# Reading nanobody mutations against a bacterial PIN domain-containing protein

The target is a PIN domain-containing protein from bacteria.

Target sequence: MSRLRVVLDTNVIVSGIAYPGSIPGKILALWKHGSVEVVLSRYILGETARGLPRLSRIALTAAEIQDLVDGLMFLAAIVEPEGAVDPALRDTADQPILGTLQASRADYLITGDKDLLARSESYPILTPSEFWARHG

Starting nanobody, numbered sequentially like the target: QVQLVESGGGLVQPGGSLRLSCAASGFTLSHSAMSWVRQAPGEGFEWVSSINSNGKIIDGDSAKGRFTTSRDDAKNTLYLQMSNLQPEDTGVYYCATMAIRYLSLEYDSWGQGTQVTVSS

Predicted complex (target, then binder):
């Protein structure tokens, strides 16, 4: 049985880094141990790079942020978003995340974003808690 | 358990070649990002090259143009082909798995290393 492939939304990555004991942090630990394959896109990495400086819990220099993003890019499978625009998504910034899921052929997209989760009848989209309950 | 065993080191003259191997057990090597790292006598660790799970290779400055990293998935083995070796390449060569730990990309599991000595 092959490993699960998952796309991680930006906030799952950021939260997992900031709070290693959280469910997002535990999902990142599955990645560290090779238990899941993680797929990202340059779009998600770019959002991660912009989100990391905003963490009040952790002071990061620009060099540290760049090193961490470079590491994520090296560790993850990288795909470019594809697929048709989904008009049911209210936030156009979510289109590239959904496009990453479509391009990756991943088993799930893991996100807490309510706009993406509203599409879960059409796409395999789970919250971190739902994913952990099934596969954790 | 995860184990990494390096081999293939030895004594070689300047300009010579060696092929290092890193045999992995307890995990599927192609599912992990892997690095070659070396340590010269009395010095800290120097990154040599890395390969990710998709087969993308990034070389450190000391490796560019001279060393080639490769992987044999059927044998669960990582290789470092070294050519045009010079005395400054002398040291213990390790393979290691890589992971993100908190705020940094770190080496997670290490082998015991294999000695490379370049001397006339």
């Amino acid at each position: 049985m092959s490993r699960l492939r998952v796309v991680l939304d930006t906030n799952v990555i950021v939260s997992g880094i900031a709070y290693p004991g959280s469910i997002p942090g535990k999902i990142l630990a599955l990645w560290k141990h090779g238990s899941v394959e993680v797929v990202l896109s340059r779009y998600i990495l770019g959002e991660t790079a912009r989100g990391l400086p905003r963490l009040s819990r952790i002071a990061l220099t620009a060099a540290e942020i760049q090193d961490l993003v470079d590491g994520l890019m090296f560790l993850a499978a990288i795909v470019e978003p594809e697929g048709a625009v989904d008009p049911a998504l209210r936030d156009t910034a979510d289109q590239p995340i959904l496009g990453t899921l479509q391009a990756s052929r991943a088993d799930y997209l893991i996100t807490g974003d309510k706009d993406l989760l509203a599409r879960s009848e059409s796409y395999p989209i789970l919250t971190p808690s739902e994913f952990w309950a099934r596969h954790g | 358990q995860v184990q990494l065993v390096e081999s293939g080191g030895g004594l070689v003259q300047p300009g010579g070649s060696l092929r290092l191997s890193c045999a992995a057990s307890g995990f599927t090597l192609s599912h992990s990002a892997m690095s070659w790292v070396r340590q010269a006598p009395g010095e800290g660790f120097e990154w040599v090259s890395s390969i990710n799970s998709n087969g993308k290779i990034i070389d450190g400055d000391s490796a560019k143009g001279r060393f080639t990293t490769s992987r044999d998935d059927a044998k669960n083995t990582l290789y470092l082909q070294m050519s045009n070796l010079q005395p400054e390449d002398t040291g213990v060569y390790y393979c290691a798995t890589m992971a993100i730990r908190y705020l940094s990309l770190e080496y997670d599991s290490w082998g015991q290393g294999t000695q490379v000595t370049v001397s006339s």

All structures and binding changes here are a computational model's predictions, not laboratory observations.

## 1. Histidine 31 to tyrosine

My guess from the modelling is that histidine 31 to tyrosine, in the binder's CDR1, strengthens binding. The starting design has no reliable placement on the target, whereas this variant settles with Tyr31 against the target's loop residues Arg3 and Gly34. A broad aromatic ring suits both an arginine side chain and the exposed backbone of a glycine, which may help anchor the complex. This variant becomes the reference, the best design so far.

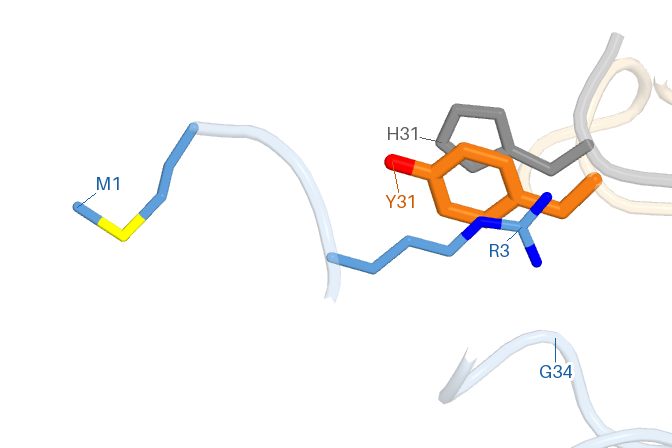
Histidine 31 to tyrosine near target Met1, Arg3 and Gly34, with the old side chain gray, the new one orange and target residues blue. Dashes in these pictures mark polar contacts in a single prediction; a bond that most other predictions lack is treated as absent in the text.

## 2. Serine 50 to aspartate

For the serine 50 to aspartate variant, predicted binding deteriorates sharply. Ser50, in CDR2, rests against Phe74 on a target helix, but with aspartate the model finds no dependable arrangement. Burying a charge beside a hydrophobic ring is probably costly. Serine stays.

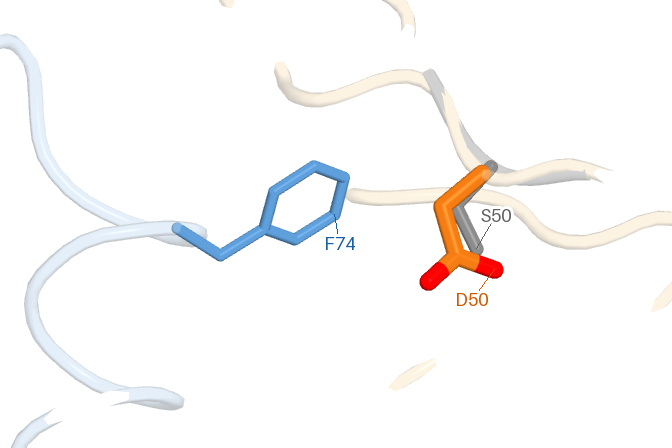
Serine 50 to aspartate beside target Phe74, with the variant overlaid on the reference pose.

## 3. Tyrosine 31 to aspartate

Changing the binder's tyrosine 31 to aspartate gives a large predicted loss of affinity. The packing on target Arg3 and Gly34 gives way to an uncertain pose. An acid could in principle pair with the arginine, but the ring's surface seems to matter more. Tyr31 is retained.

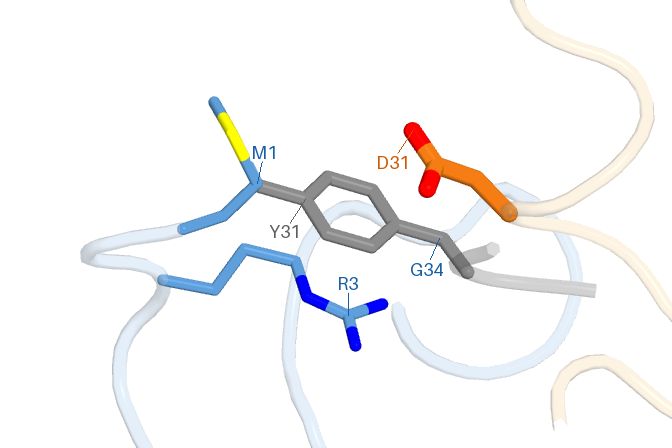
Tyrosine 31 to aspartate near target Met1, Arg3 and Gly34.

## 4. Tyrosine 31 to glutamate

If the binder is given tyrosine 31 to glutamate, it will likely bind the target much worse. Glutamate reaches farther than aspartate, yet again no convincing complex forms. Extra reach apparently cannot replace a flat ring lying on the target's Arg3 and Gly34, and the reference keeps tyrosine.

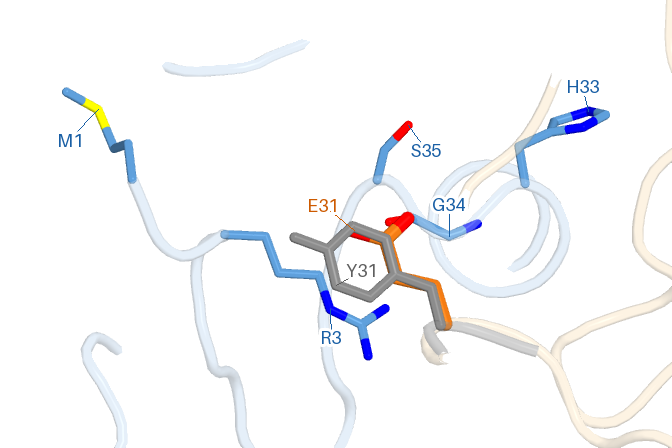
Tyrosine 31 to glutamate, superposed on the reference pose, with target Met1, Arg3, His33, Gly34 and Ser35.

## 5. Serine 104 to asparagine

From what the model says, serine 104 to asparagine in CDR3 likely diminishes binding severely. Ser104 only grazes the target's Leu68, and the variant cannot be placed with confidence. So light a contact does not explain so large an effect, though a bigger side chain might disturb the loop's shape. The mutation is dropped.

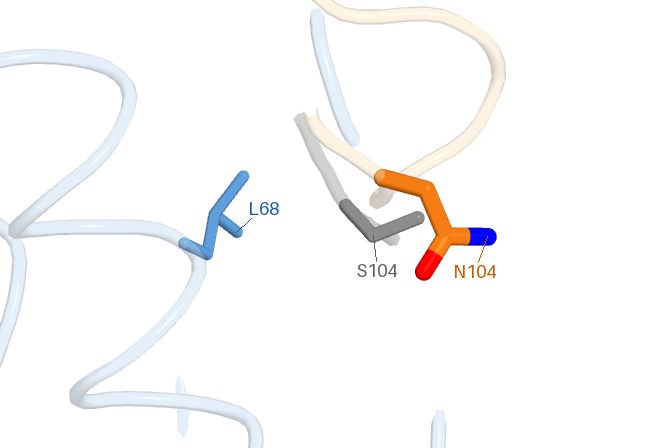
Serine 104 to asparagine next to target Leu68.

## 6. Serine 53 to leucine

When serine 53 to leucine is introduced into the reference, predicted binding is greatly weakened. This CDR2 serine just brushes the target's Leu75, and with leucine the pose becomes unreliable. Two leucines can pack well together, but there may be no room here; the contacts leave the cause open. Ser53 remains.

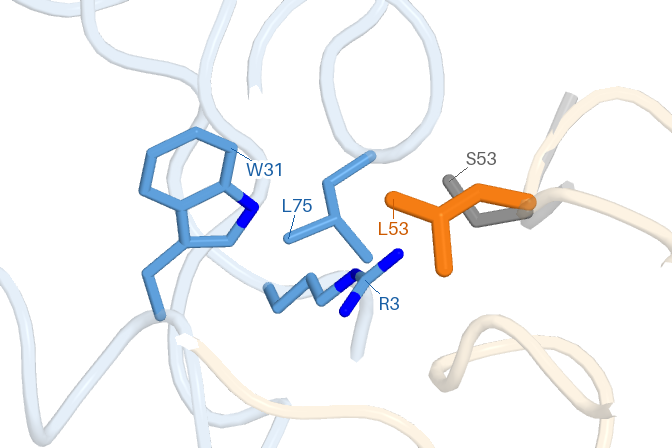
Serine 53 to leucine with target Arg3, Trp31 and Leu75.

## 7. Isoleucine 100 to serine

I expect isoleucine 100 to serine to weaken binding drastically. Ile100, in CDR3, nestles against Leu68, Gly71, Leu72 and Leu75, a greasy helical face of the target. A small polar serine cannot cover that surface, which plausibly explains why the variant has no settled pose. Isoleucine is kept.

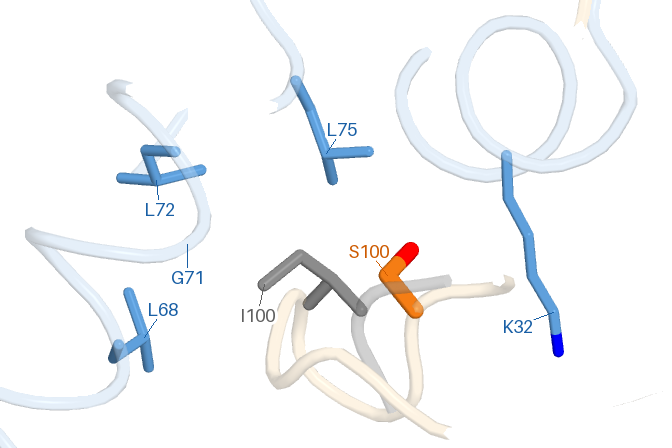
Isoleucine 100 to serine among target Lys32, Leu68, Gly71, Leu72 and Leu75.

## 8. Leucine 103 to valine

For the leucine 103 to valine variant, binding to the target probably stays about the same. Leu103, in CDR3, lies against the target's Ile58 and Leu60, while the shorter valine reaches only Leu60. That suggests the Ile58 contact is dispensable and a smaller hydrophobic residue will do. With no clear gain, the reference keeps leucine.

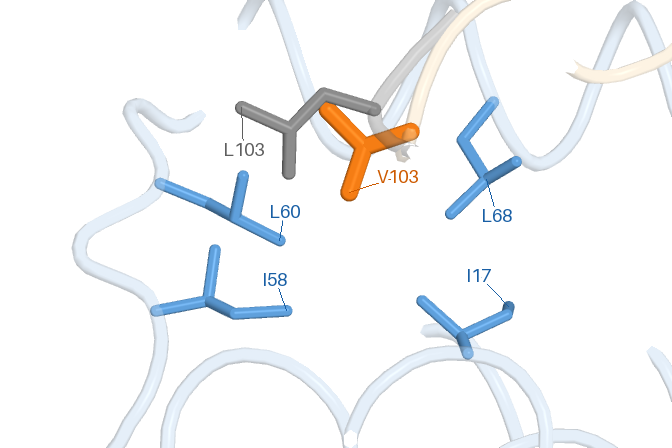
Leucine 103 to valine with target Ile17, Ile58, Leu60 and Leu68.

## 9. Asparagine 52 to tyrosine

Asparagine 52 to tyrosine, in CDR2, brings a steep drop in predicted affinity. Asn52 both packs on the target's Phe74 and hydrogen-bonds to its backbone, whereas the tyrosine variant has no trustworthy pose. The bulky ring probably cannot fit there or reproduce that short-range bond. Asn52 stays.

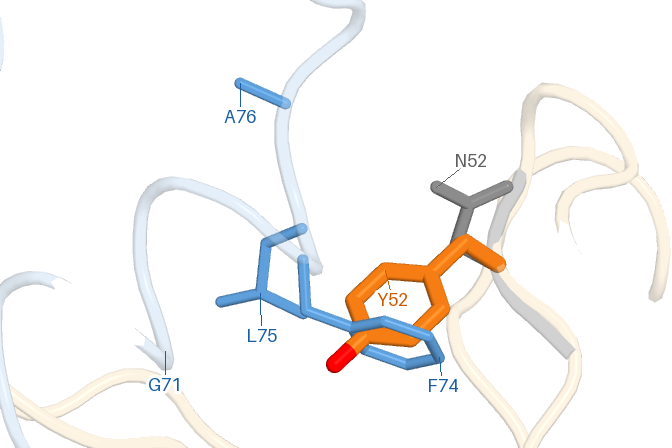
Asparagine 52 to tyrosine, laid over the reference pose, with target Gly71, Phe74, Leu75 and Ala76.

## 10. Serine 50 to leucine

Given serine 50 to leucine, the binder will likely bind the target far worse. The serine's contact with target Phe74 is replaced by an ill-defined complex. Leucine is chemically a good partner for phenylalanine, so this result, taken with aspartate, points to limited space as well as any charge penalty. It is not carried forward.

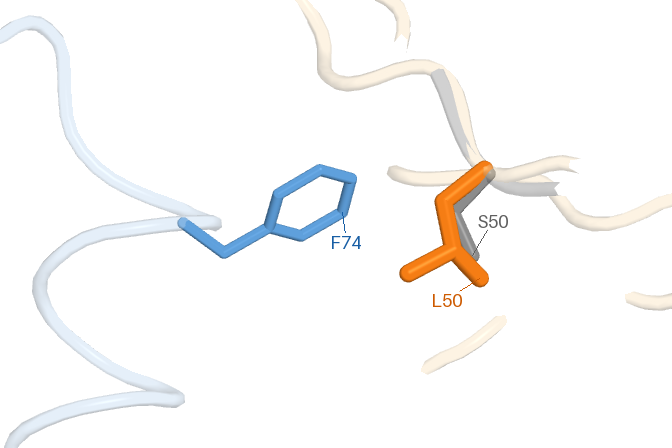
Serine 50 to leucine beside target Phe74.

## 11. Serine 50 to glycine

According to the model, serine 50 to glycine likely diminishes binding, though less than aspartate or leucine does. Glycine has no side chain to put against the target's Phe74, and the pose is again uncertain. Lost packing or a looser backbone could be responsible. The position seems to want something small but not empty, so serine remains.

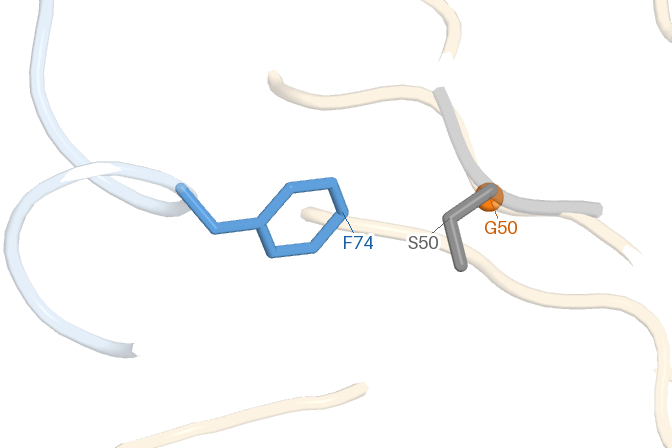
Serine 50 to glycine beside target Phe74.

## 12. Asparagine 54 to glutamine

With asparagine 54 to glutamine introduced into CDR2, predicted binding improves. Asn54 packs on the target's Ala77. Gln54 keeps that contact and adds a hydrogen bond to Glu37 on a target strand, presumably because its extra methylene brings the amide within reach. Elsewhere, binder Asp108 gains a salt bridge with target Lys32, so the benefit may not be purely local. This variant is the new reference.

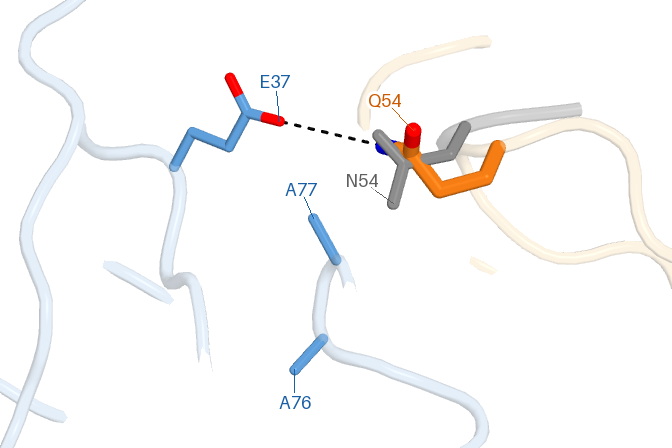
Asparagine 54 to glutamine with target Glu37, Ala76 and Ala77.

## 13. Arginine 101 to lysine

My reading of the prediction is that arginine 101 to lysine leaves binding essentially unchanged. Arg101, in CDR3, puts a positive charge close to the target's Lys32. Lys101 makes only glancing contact with that residue, but it is still positive, so some repulsion may remain. The reference keeps arginine.

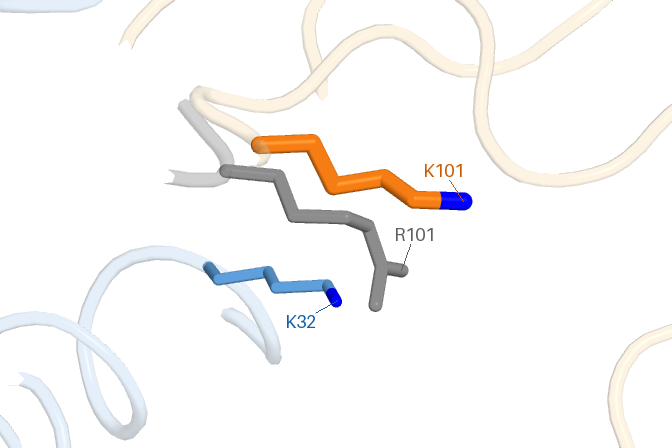
Arginine 101 to lysine near target Lys32.

## 14. Asparagine 52 to tyrosine, with Gln54 present

For asparagine 52 to tyrosine on the current reference, binding probably deteriorates badly. As in variant 9, the packing and backbone hydrogen bond at target Phe74 give way to an unreliable pose. Having Gln54 nearby does not appear to make the ring any easier to accommodate. Asparagine is retained.

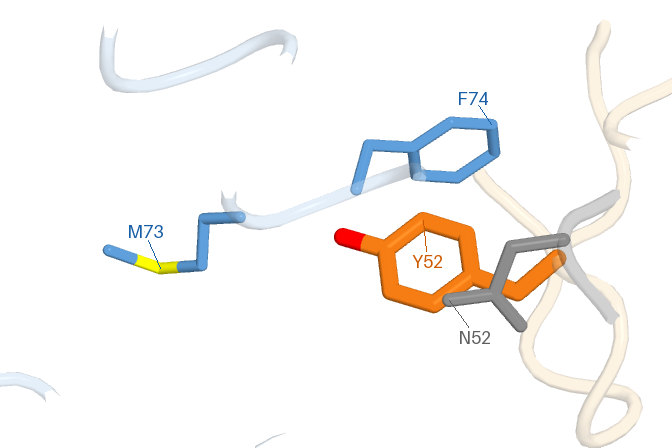
Asparagine 52 to tyrosine, overlaid on the reference pose, with target Met73 and Phe74.

## 15. Arginine 101 to serine

Taking arginine 101 to serine gives a predicted gain in affinity. The like-charge encounter with target Lys32 disappears, and Ser101 makes no persistent contact with the target. Since lysine made little difference, the likely benefit is removal of the positive charge, perhaps along with some bulk. A mutation can apparently help without adding an interaction. This variant becomes the reference.

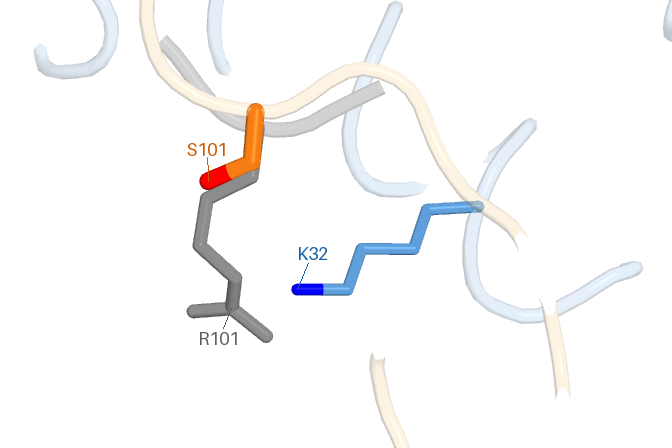
Arginine 101 to serine near target Lys32.

## 16. Glutamine 54 to leucine

If glutamine 54 is changed to leucine, the binder will likely bind much worse. Both residues pack on target Ala77, and binder Ile100 even picks up a contact with target Trp31, so the contacts do not account for the loss. Leucine cannot hydrogen-bond to the target's Glu37, but that bond is not evident in the current reference either. A polar amide may simply suit the acid's surroundings better. Gln54 stays.

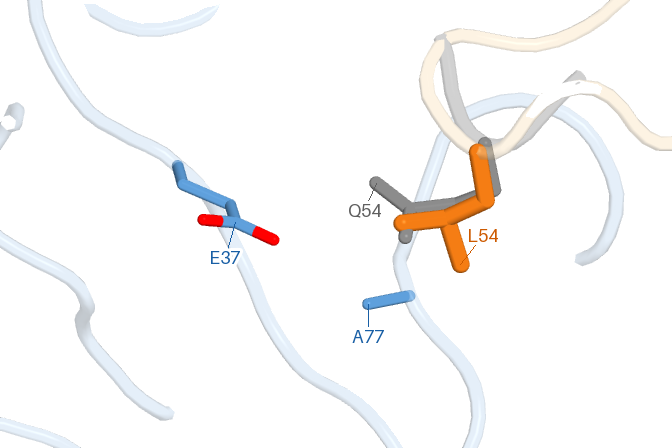
Glutamine 54 to leucine with target Glu37 and Ala77.

## 17. Asparagine 52 to serine

The model suggests that asparagine 52 to serine diminishes binding. Ser52 still lies against the target's Phe74, but the hydrogen bond to its backbone is gone, probably because serine is too short. Together with the larger penalty for tyrosine, this argues that both fit and hydrogen bonding matter here. The reference keeps Asn52.

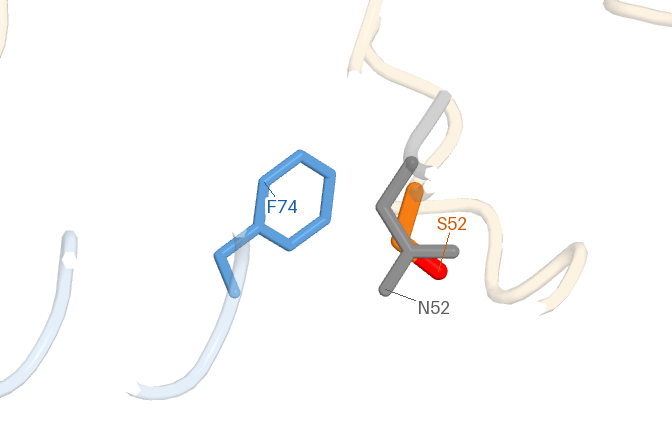
Asparagine 52 to serine beside target Phe74.

## 18. Alanine 99 to phenylalanine

When alanine 99 to phenylalanine is introduced into CDR3, predicted binding is greatly improved. Ala99 packs only on the target's Lys32, while Phe99 also reaches Leu28, Trp31 and Leu75. The ring seems to fill a hydrophobic hollow between helices that alanine leaves vacant. Binder Tyr102 loses contact with target Pro20, and binder Leu103 with target Ile58, but the new packing apparently outweighs both. The mutation is kept.

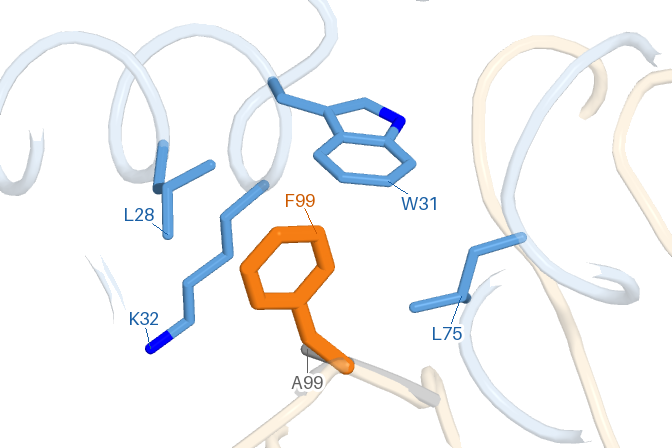
Alanine 99 to phenylalanine among target Leu28, Trp31, Lys32 and Leu75.

## The resulting design

The best design overall is variant 18, which combines histidine 31 to tyrosine, asparagine 54 to glutamine, arginine 101 to serine and alanine 99 to phenylalanine. It is predicted to bind far better than the starting nanobody, and its interface is modelled with confidence.

Final sequence: QVQLVESGGGLVQPGGSLRLSCAASGFTLSYSAMSWVRQAPGEGFEWVSSINSQGKIIDGDSAKGRFTTSRDDAKNTLYLQMSNLQPEDTGVYYCATMFISYLSLEYDSWGQGTQVTVSS

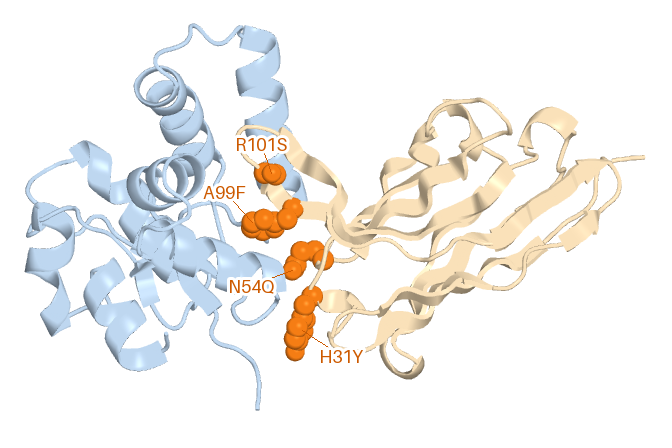
The whole final complex, with the target pale blue, the binder pale orange and side chains that differ from the start as orange spheres.

## What this target wants from a binder

The predictions favor hydrophobic CDR3 side chains on the target's helices. An aromatic residue at binder position 99 fills the space by Leu28, Trp31, Lys32 and Leu75, while Ile100 covers Ile17, Leu68, Gly71, Leu72 and Leu75. Binder Leu105 adds packing on Gly71 and Leu75, though it is never varied. Position 103, against target Leu60, accepts leucine or valine.

Around the target's Phe74, they favor a close fit with modest side chains. Binder Ala33, Ser50, Asn52 and Ile58 all meet this residue. Serine is the preferred option tried at 50, and asparagine at 52, where it bonds to the target's backbone.

At the polar margins, the model prefers binder Tyr31 against target Arg3 and Gly34, and binder Gln54 on target Ala77, where it hydrogen-bonds to Glu37 in the final complex. Near the target's Lys32, it favors a small neutral residue at binder position 101, with binder Asp108 supplying a salt bridge.

The binder changes to avoid, as far as these predictions go, are acids at 31, larger residues or glycine at 50, tyrosine or serine at 52, leucine at 54, a small polar residue at 100 and positive charge at 101. Even the lightly touching Ser53 and Ser104 are best treated with care, since the larger replacement tried at each sharply lowers predicted binding.